# Mutating a nanobody against a bacterial beta/gamma crystallin protein

The target was a beta/gamma crystallin 'Greek key' domain-containing protein from Pseudomonadota, possibly one domain of a larger chain.

Target sequence: MKACYTAAALTAALLFFPASAQATCRIFQHRDYGGSGYTLHNFERMKMVRGESLGCTTNGHGGGCESTIYNPSWNDHVSSFRVKNGCTLTLWQHVNQGGARFRSNRSYRYVGDRWNDQASEALCTC

Starting nanobody sequence: QVQLQESGGGLVQAGGSLRLSCAASGSTSNINLMGWYRQAPGKQREFVAISTKTRTGYAGSVKGRFTISRDNAKNTVYLQMNSLEPEDTAVYYCNVLKPMDQYWGQGTQVTVSA

Co-folded model of the target and the binder:
Amino acid sequence: MKACYTAAALTAALLFFPASAQATCRIFQHRDYGGSGYTLHNFERMKMVRGESLGCTTNGHGGGCESTIYNPSWNDHVSSFRVKNGCTLTLWQHVNQGGARFRSNRSYRYVGDRWNDQASEALCTC
Amino acid sequence: QVQLQESGGGLVQAGGSLRLSCAASGSTSNINLMGWYRQAPGKQREFVAISTKTRTGYAGSVKGRFTISRDNAKNTVYLQMNSLEPEDTAVYYCNVLKPMDQYWGQGTQVTVSA
């Protein structure tokens, strides 16, 4: 695991930094980031079938949180996605990590003809 | 479109309690899931709690201390936060899901002093 941060901030330096951009993945219904969009945060999973959405569970690593959202409306509707600030989006053709896998740390204006409207599960890891 | 208005944030001493509210207005039909996230300074936004029509769920760090509830007639979700600790200090964001769309509030600040 690459722990990039040390808690060494000692004093309030008068440095005006812009607010940190969120590390997220966002899936989109249409090409070119169009149509409905859904943002997944770190360790958020969407299973695109009927089910009871679960709250965060302890992932065993100091209070990190992994959650599963069930959303059948998104099944077979992902055409593009953005990833921001070091995240990786993983898509699966079938739920429960089944079928082909598409994994990327870069944004895609179009997931390609093979993958267009084929995803049934998504996971964002940052 | 759905508009979300959070309220109830503020300053409280460790061990204290706060109750957050988030009222949804606008096109509020078919709201499926309502929930809360938070973002502490210098950290990423993290999940806190969700409420579906039939279940609730919590982040491990708040389970047993925080309680989510909904008033469906008012399209309002609440977060009762008890036994607050300094590490609960964050901006708390309301989150609402309709089938294809996700909506966020602007956030309410919670500050827990030692």
């Amino acid at each position: 695991m690459k722990a990039c941060y040390t808690a060494a901030a000692l004093t309030a330096a008068l440095l005006f930094f812009p607010a940190s951009a969120q590390a997220t993945c966002r899936i989109f219904q249409h090409r070119d980031y169009g149509g409905s969009g859904y943002t997944l945060h770190n360790f958020e999973r969407m299973k695109m079938v009927r089910g009871e959405s679960l709250g965060c569970t302890t992932n065993g690593h100091g209070g990190g949180c992994e959650s599963t959202i069930y959303n059948p409306s998104w099944n077979d509707h992902v055409s593009s996605f953005r990833v921001k600030n070091g995240c990786t989006l993983t898509l699966w053709q079938h739920v429960n990590q089944g079928g082909a896998r598409f994994r990327s740390n870069r944004s895609y204006r179009y997931v390609g003809d093979r993958w267009n409207d084929q995803a049934s599960e998504a996971l964002c890891t940052c | 479109q759905v508009q979300l208005q959070e309220s109830g944030g503020g300053l409280v001493q460790a061990g204290g309690s706060l109750r957050l509210s988030c009222a949804a207005s606008g096109s509020t039909s078919n709201i499926n899931l309502m929930g809360w996230y938070r973002q502490a300074p210098g950290k990423q936004r993290e999940f806190v709690a969700i409420s579906t029509k039939t279940r609730t769920g919590y982040a491990g760090s708040v389970k047993g201390r925080f309680t989510i509830s909904r008033d469906n007639a008012k399209n309002t979700v609440y977060l009762q936060m008890n036994s607050l600790e300094p590490e609960d200090t964050a901006v708390y964001y309301c989150n609402v899901l309709k089938p294809m769309d996700q909506y966020w509030g602007q956030g309410t600040q919670v500050t827990v002093s030692a």

Residues are numbered sequentially along each chain, without an antibody numbering scheme. All structures were modeled, and their implications for binding are estimates that no experiment has checked.

In the starting complex, the nanobody's third complementarity-determining region (CDR3) lay against the target strand containing Tyr38 and Thr39 and reached a patch around target Trp74. CDR2 and the nearby framework faced the target loop from Glu52 to Cys56. Other framework residues met target Gln22, Ala23, His41 and Glu44. Each trial was built on, and compared with, the best design so far, called the reference.

1. Asparagine was put in place of Gly57, a CDR2 residue that grazed target Gly55. Predicted binding was reduced, and the starting design remained the reference. The variant had no reliable pose from which to read contacts. A side chain may have been hard to accommodate beside the target loop.

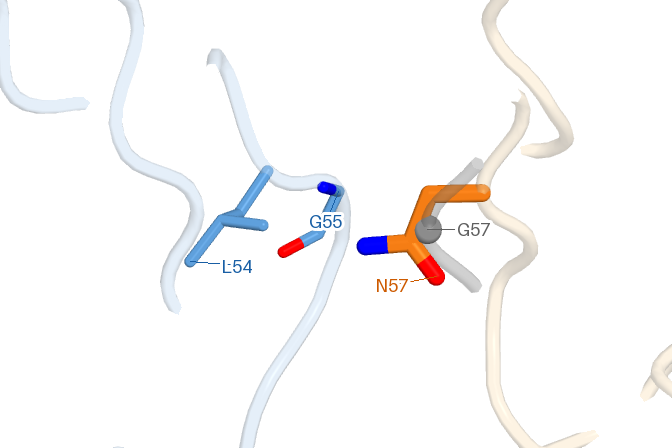
Asparagine in place of Gly57 near target Leu54 and Gly55, with the old residue gray, the new one orange and target residues blue. Throughout, dashed lines are the polar contacts of just the one model drawn; the text counts only contacts that most of the models share.

2. Leucine was tried in place of Gln102 in CDR3. The glutamine lay against target Tyr38 and Thr39 and formed a hydrogen bond to the Thr39 backbone. The variant underperformed in silico and was dropped. Its placement was uncertain, but a leucine side chain cannot hydrogen-bond to a strand, which may explain the loss.

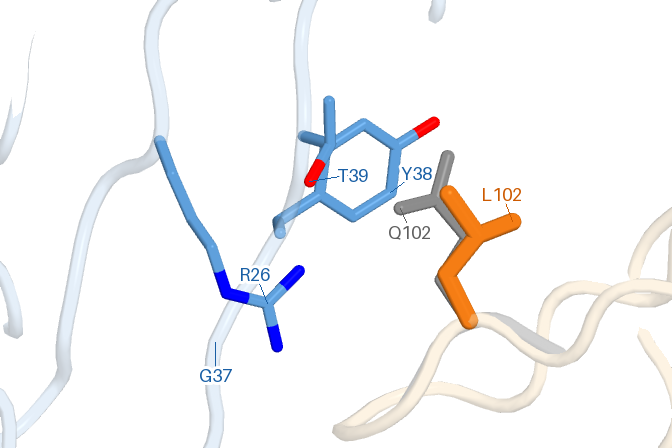
Leucine in place of Gln102, overlaid on the reference pose beside target Arg26, Gly37, Tyr38 and Thr39.

3. Glycine went in place of Met100, the CDR3 residue nestled among target Gln29, Ser36, Ser73, Trp74 and His77. Predicted binding was weaker, so methionine stayed. No dependable pose emerged. Methionine's long, flexible side chain can mold itself to aromatic rings, and removing it probably left this patch uncovered.

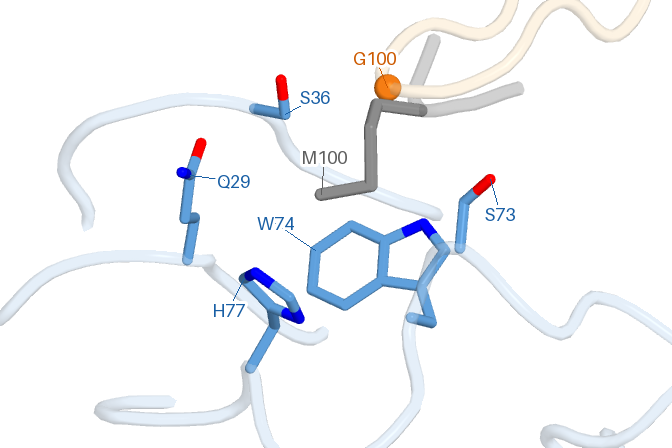
Glycine in place of Met100, overlaid on the reference pose among target Gln29, Ser36, Ser73, Trp74 and His77.

4. Asparagine was placed in CDR2 in place of Tyr58, which made only glancing contact with target Gly55 and Cys56. The calculation favored the mutation, and the variant became the reference. Asn58 was similarly peripheral, brushing target Gly55 and Thr57, so the contacts did not explain the gain.

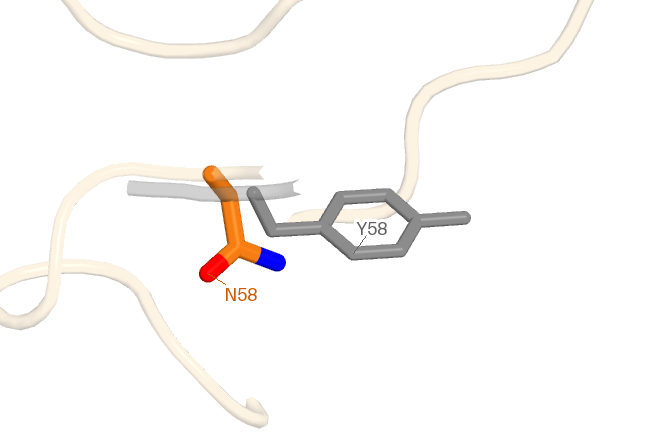
Asparagine in place of Tyr58, with no target residue close enough to be drawn.

5. Lysine was tried in place of Arg55, a CDR2 residue that rested on target Glu52 and formed a salt bridge with it. Predicted binding was reduced, and arginine was retained. Lys55 still touched the glutamate but lacked the salt bridge, although nanobody Thr52 gained a hydrogen bond to the same residue. Positive charge alone seemed insufficient, perhaps because arginine's broad guanidinium group met the carboxylate more readily.

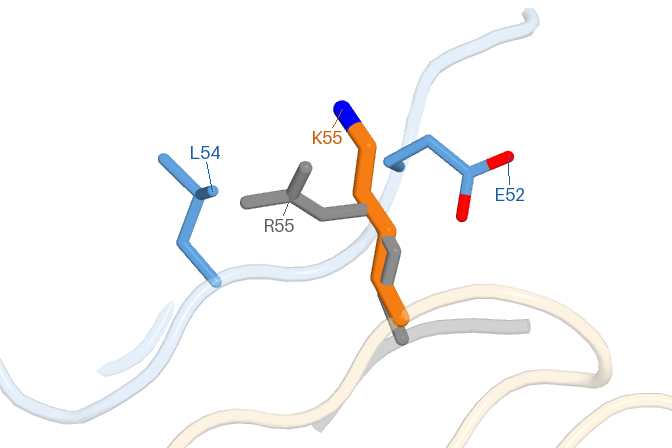
Lysine in place of Arg55, beside target Glu52 and Leu54.

6. Threonine went in place of Ile50, which sat in CDR2 against target Leu54. The variant underperformed the reference in silico and was set aside. It could not be positioned with confidence. The smaller side chain may have given up nonpolar contact without supplying a well-placed polar one.

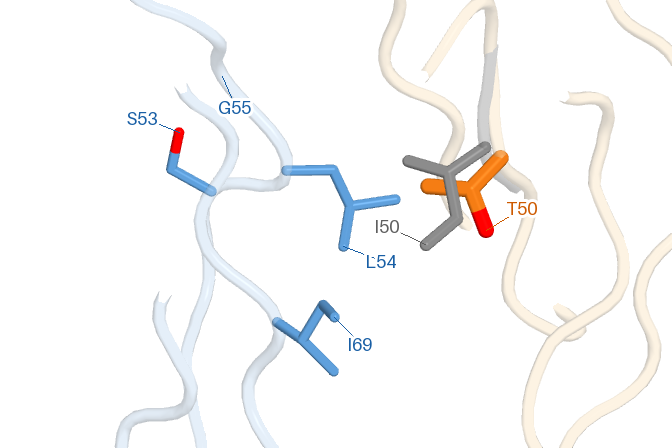
Threonine in place of Ile50, near target Ser53, Leu54, Gly55 and Ile69.

7. Leucine was put in place of Arg55, the salt-bridge partner of target Glu52. The calculation disfavored this mutation, and the reference stood. Although the pose was unresolved, leucine plainly offered neither charge nor side-chain hydrogen bonds to the glutamate, a likely cause of the decline.

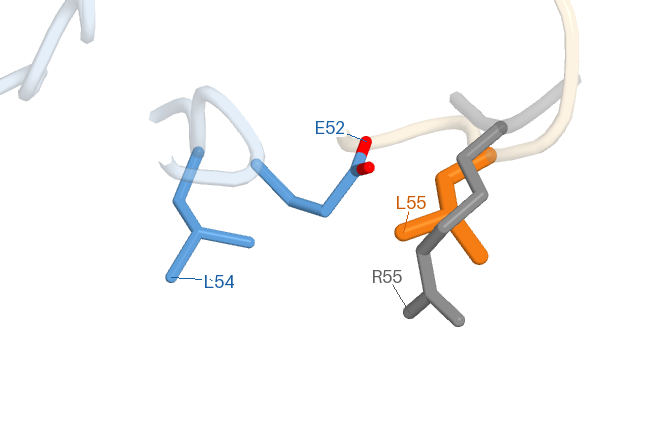
Leucine in place of Arg55, beside target Glu52 and Leu54.

8. In CDR1, lysine was tried in place of Leu33, which contacted target Ser53 and Ile69. Predicted binding weakened, and leucine was kept. The model gave no trustworthy arrangement of the two proteins. Drawing a charged group out of water to sit beside an isoleucine may have been costly.

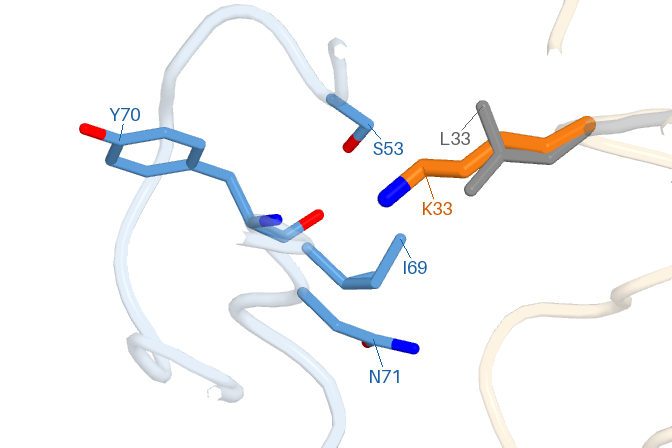
Lysine in place of Leu33, overlaid on the reference pose near target Ser53, Ile69, Tyr70 and Asn71.

9. Tyrosine went in place of Arg55, which was paired with target Glu52. This variant underperformed in silico and was discarded. Its contacts could not be assigned reliably. Tyrosine can donate a hydrogen bond, but its neutral, rigid ring was presumably a poor substitute for a flexible, charged side chain.

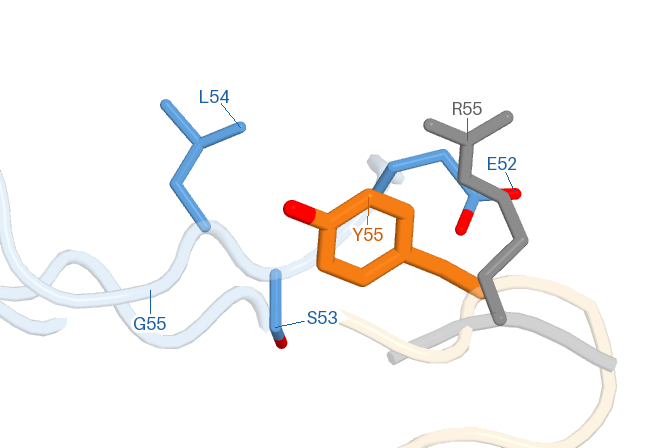
Tyrosine in place of Arg55, beside the target loop from Glu52 to Gly55.

10. This trial combined threonine in place of Leu33, serine in place of Gly57 and serine in place of Ala59. The leucine lay against target Ser53 and Ile69, while the glycine skimmed target Leu54 and Gly55 and the alanine skimmed target Thr57. Predicted binding was greatly reduced, and none of the mutations was kept. No convincing pose was found. Lost nonpolar contact at position 33 or crowding at 57 could have contributed, but the effects were inseparable.

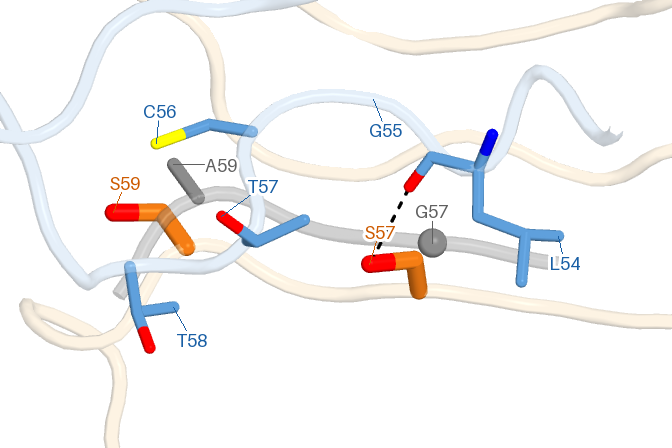
Serines in place of Gly57 and Ala59, beside target residues Leu54 through Thr58.

11. Asparagine was put in place of Ile50, the CDR2 neighbor of target Leu54. Predicted binding improved, making this variant the reference. Asn50 kept the Leu54 contact and added hydrogen bonds to the backbone of target Ser53 and Gly55. Elsewhere, nanobody Leu97 gained contact with target Ile69, and nanobody Tyr37 lost contact with target His41. Given the result with threonine, polarity alone was an unlikely explanation. The amide probably had the reach and geometry to engage the loop's backbone.

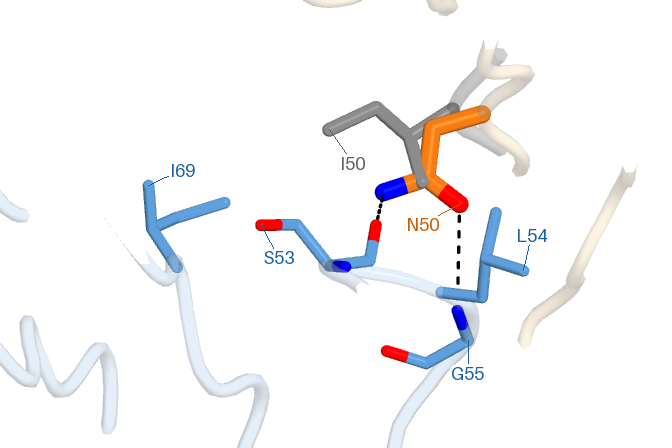
Asparagine in place of Ile50, near target Ser53, Leu54, Gly55 and Ile69.

12. Glycine in place of Met100 was tested on this reference, where the methionine touched target Gln29, Ser36, Ser73, Trp74 and His77 and its backbone hydrogen-bonded to Trp74. Predicted binding was much weaker, and the mutation was rejected. The pose was again uncertain. Losses in two backgrounds suggested that this methionine anchored CDR3.

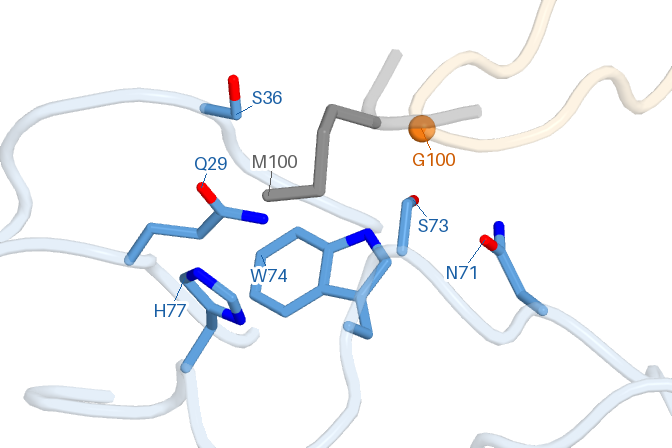
Glycine in place of Met100, among target Gln29, Ser36, Asn71, Ser73, Trp74 and His77.

13. Arginine was tried in place of Thr54, a CDR2 residue with no persistent target contact in the reference. The calculation strongly disfavored it, so threonine remained. The variant lacked a reliable pose, and no lost contact accounted for the result. The bulky, charged side chain may have disturbed CDR2 itself.

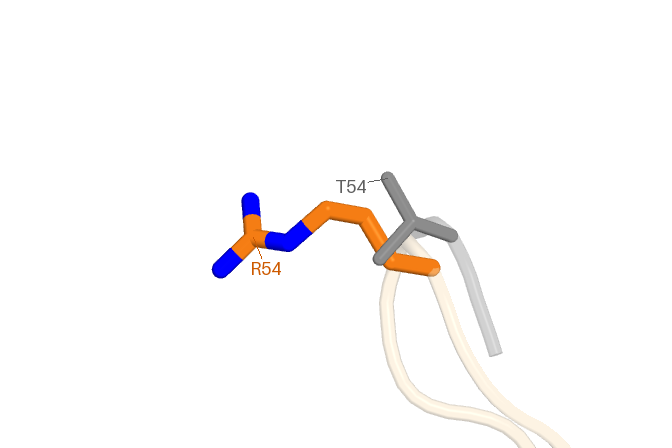
Arginine in place of Thr54, with no target residue near enough to appear.

14. Glycine went in place of Pro99, a CDR3 residue whose backbone hydrogen-bonded to target Asn71. The variant outperformed the reference in silico and replaced it. Gly99 preserved that bond. Nanobody Tyr37 regained contact with target His41, while nanobody Thr52 and Leu97 lost their respective contacts with target Leu54 and Ile69. These exchanges gave no clear explanation, though a freer backbone may have helped CDR3 settle.

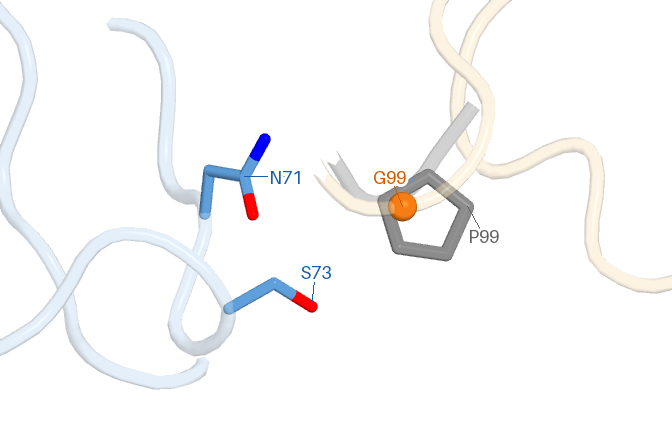
Glycine in place of Pro99, near target Asn71 and Ser73.

15. Serine in place of Thr56, valine in place of Ala59 and threonine in place of Leu97 were introduced together. In CDR2, Thr56 brushed target Leu54, and Ala59 brushed target Cys56 and Cys65. In CDR3, Leu97 rested on target Tyr38 and Asn71. Predicted binding was stronger, and all three mutations were carried forward. Ser56 remained marginal, Val59 fitted against both cysteines, and Thr97 both touched and hydrogen-bonded to target Tyr38. Fuller nonpolar packing and the new bond were plausible contributors, but neither was isolated.

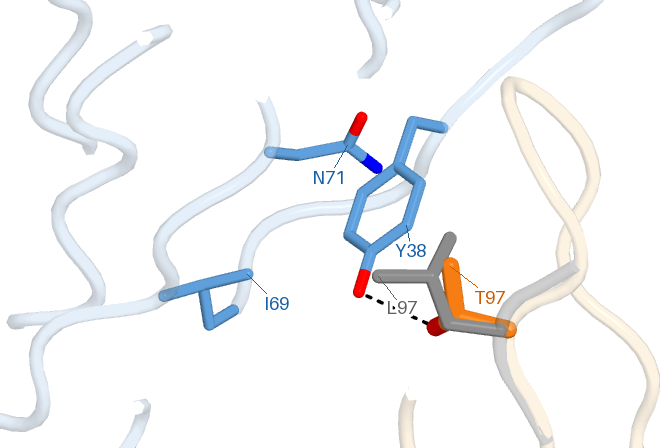
Threonine in place of Leu97, near target Tyr38, Ile69 and Asn71.

16. CDR3 received leucine in place of Thr97, glycine in place of Met100 and arginine in place of Gln102. The threonine hydrogen-bonded to target Tyr38, the methionine covered the patch around target Trp74, and the glutamine lay along target Tyr38 and Thr39, bonding to the latter's backbone. The variant underperformed by a wide margin in silico and was dropped. No credible pose remained. Glycine at position 100 had been harmful alone, but the shares of the other mutations could not be judged.

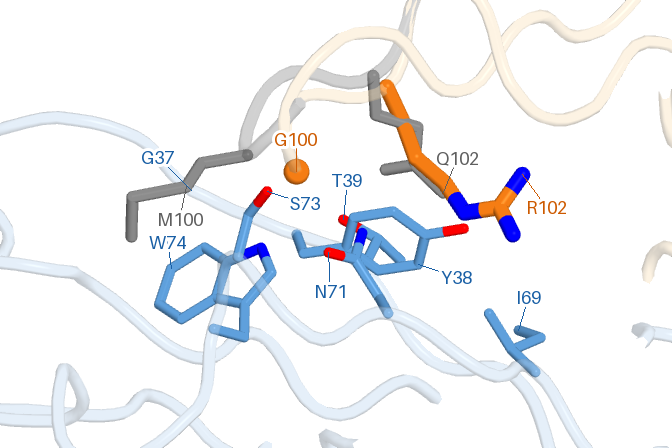
Glycine in place of Met100 and arginine in place of Gln102, overlaid on the reference pose near target Tyr38, Thr39, Asn71 and Trp74.

17. Phenylalanine went in place of both Leu33 and Arg55, with proline in place of Val59. The leucine touched target Ser53, the arginine target Glu52 and Leu54, and the valine target Cys56 and Cys65. Predicted binding was sharply reduced, leaving the reference as it was. Phe33 met target Ile69 instead, Phe55 only grazed target Glu52 and Ser53, and Pro59 scarcely reached target Cys56. Nanobody Phe47 also lost its contact with that cysteine. Together, the mutations appeared to loosen the fit along the target loop.

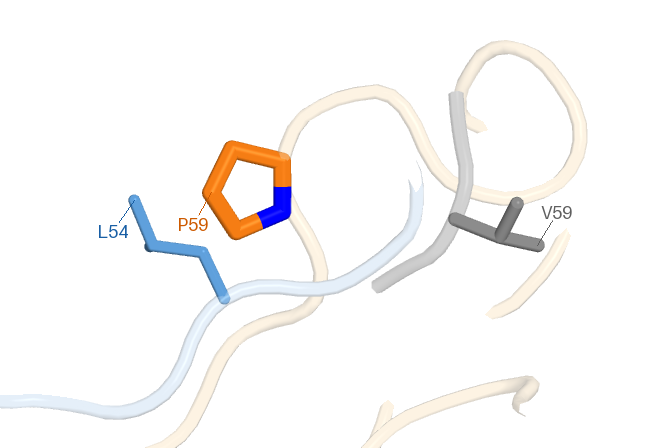
Proline in place of Val59, with the reference nanobody overlaid on the variant's pose and target Leu54 drawn.

18. Glycine was put in place of Ser56, which lightly touched target Leu54. Predicted binding was essentially unchanged, and serine was retained. Gly56 made no lasting contact. Nanobody Asn50 lost its hydrogen bond to the backbone of target Ser53, and nanobody Val59 lost contact with target Cys65. The contacts did not reveal why these losses were tolerated.

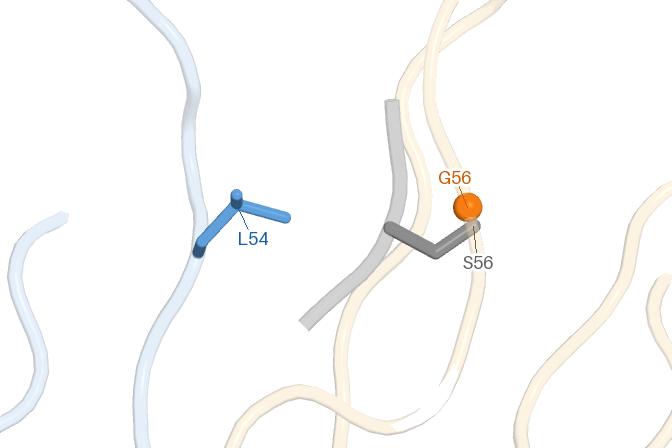
Glycine in place of Ser56, beside target Leu54.

The best design was the one from trial 15, which differed from the start in carrying Asn50, Ser56, Asn58, Val59, Thr97 and Gly99. Its predicted binding was far stronger than that of the starting nanobody, and its interface was modeled with confidence.

Final nanobody sequence: QVQLQESGGGLVQAGGSLRLSCAASGSTSNINLMGWYRQAPGKQREFVANSTKTRSGNVGSVKGRFTISRDNAKNTVYLQMNSLEPEDTAVYYCNVTKGMDQYWGQGTQVTVSA

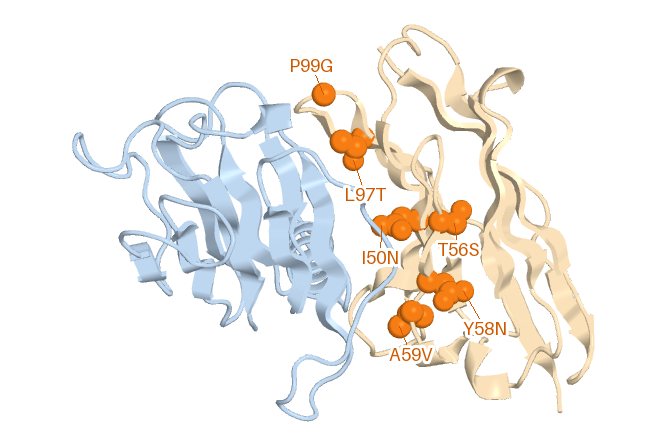
The final complex, with the target pale blue, the nanobody pale orange and the side chains that differ from the start as orange spheres.

For this target, the predictions favored a CDR3 with methionine at position 100 to cover the patch around target Trp74, and glutamine at 102 to bond to the backbone of target Thr39. Glycine was preferred to proline at 99, where the backbone met target Asn71. Nanobody Thr97 and Asp101 supplied hydrogen bonds to target Tyr38 and Ser36, respectively, although neither was tested alone.

Along the target loop from Glu52 to Cys56, the calculation favored an amide at nanobody position 50 to engage the backbone, leucine at 33, and arginine at 55. That arginine lay against target Glu52 and Leu54 in the final model, without its earlier salt bridge. Valine at 59, against the target's cysteines, belonged to a favored combination, and asparagine was preferred to tyrosine at 58 for unclear reasons. Framework residues Tyr37, Gln44, Arg45, Phe47 and Trp104, along with Thr52 in CDR2, completed the interface but were never varied.

The predictions argued against removing the nanobody's Met100 side chain, replacing Arg55 even with lysine, or introducing lysine at 33, threonine at 50, arginine at 54, asparagine at 57 or leucine at 102. Overall, they favored keeping the methionine anchor while placing amide side chains within reach of the target's exposed backbone.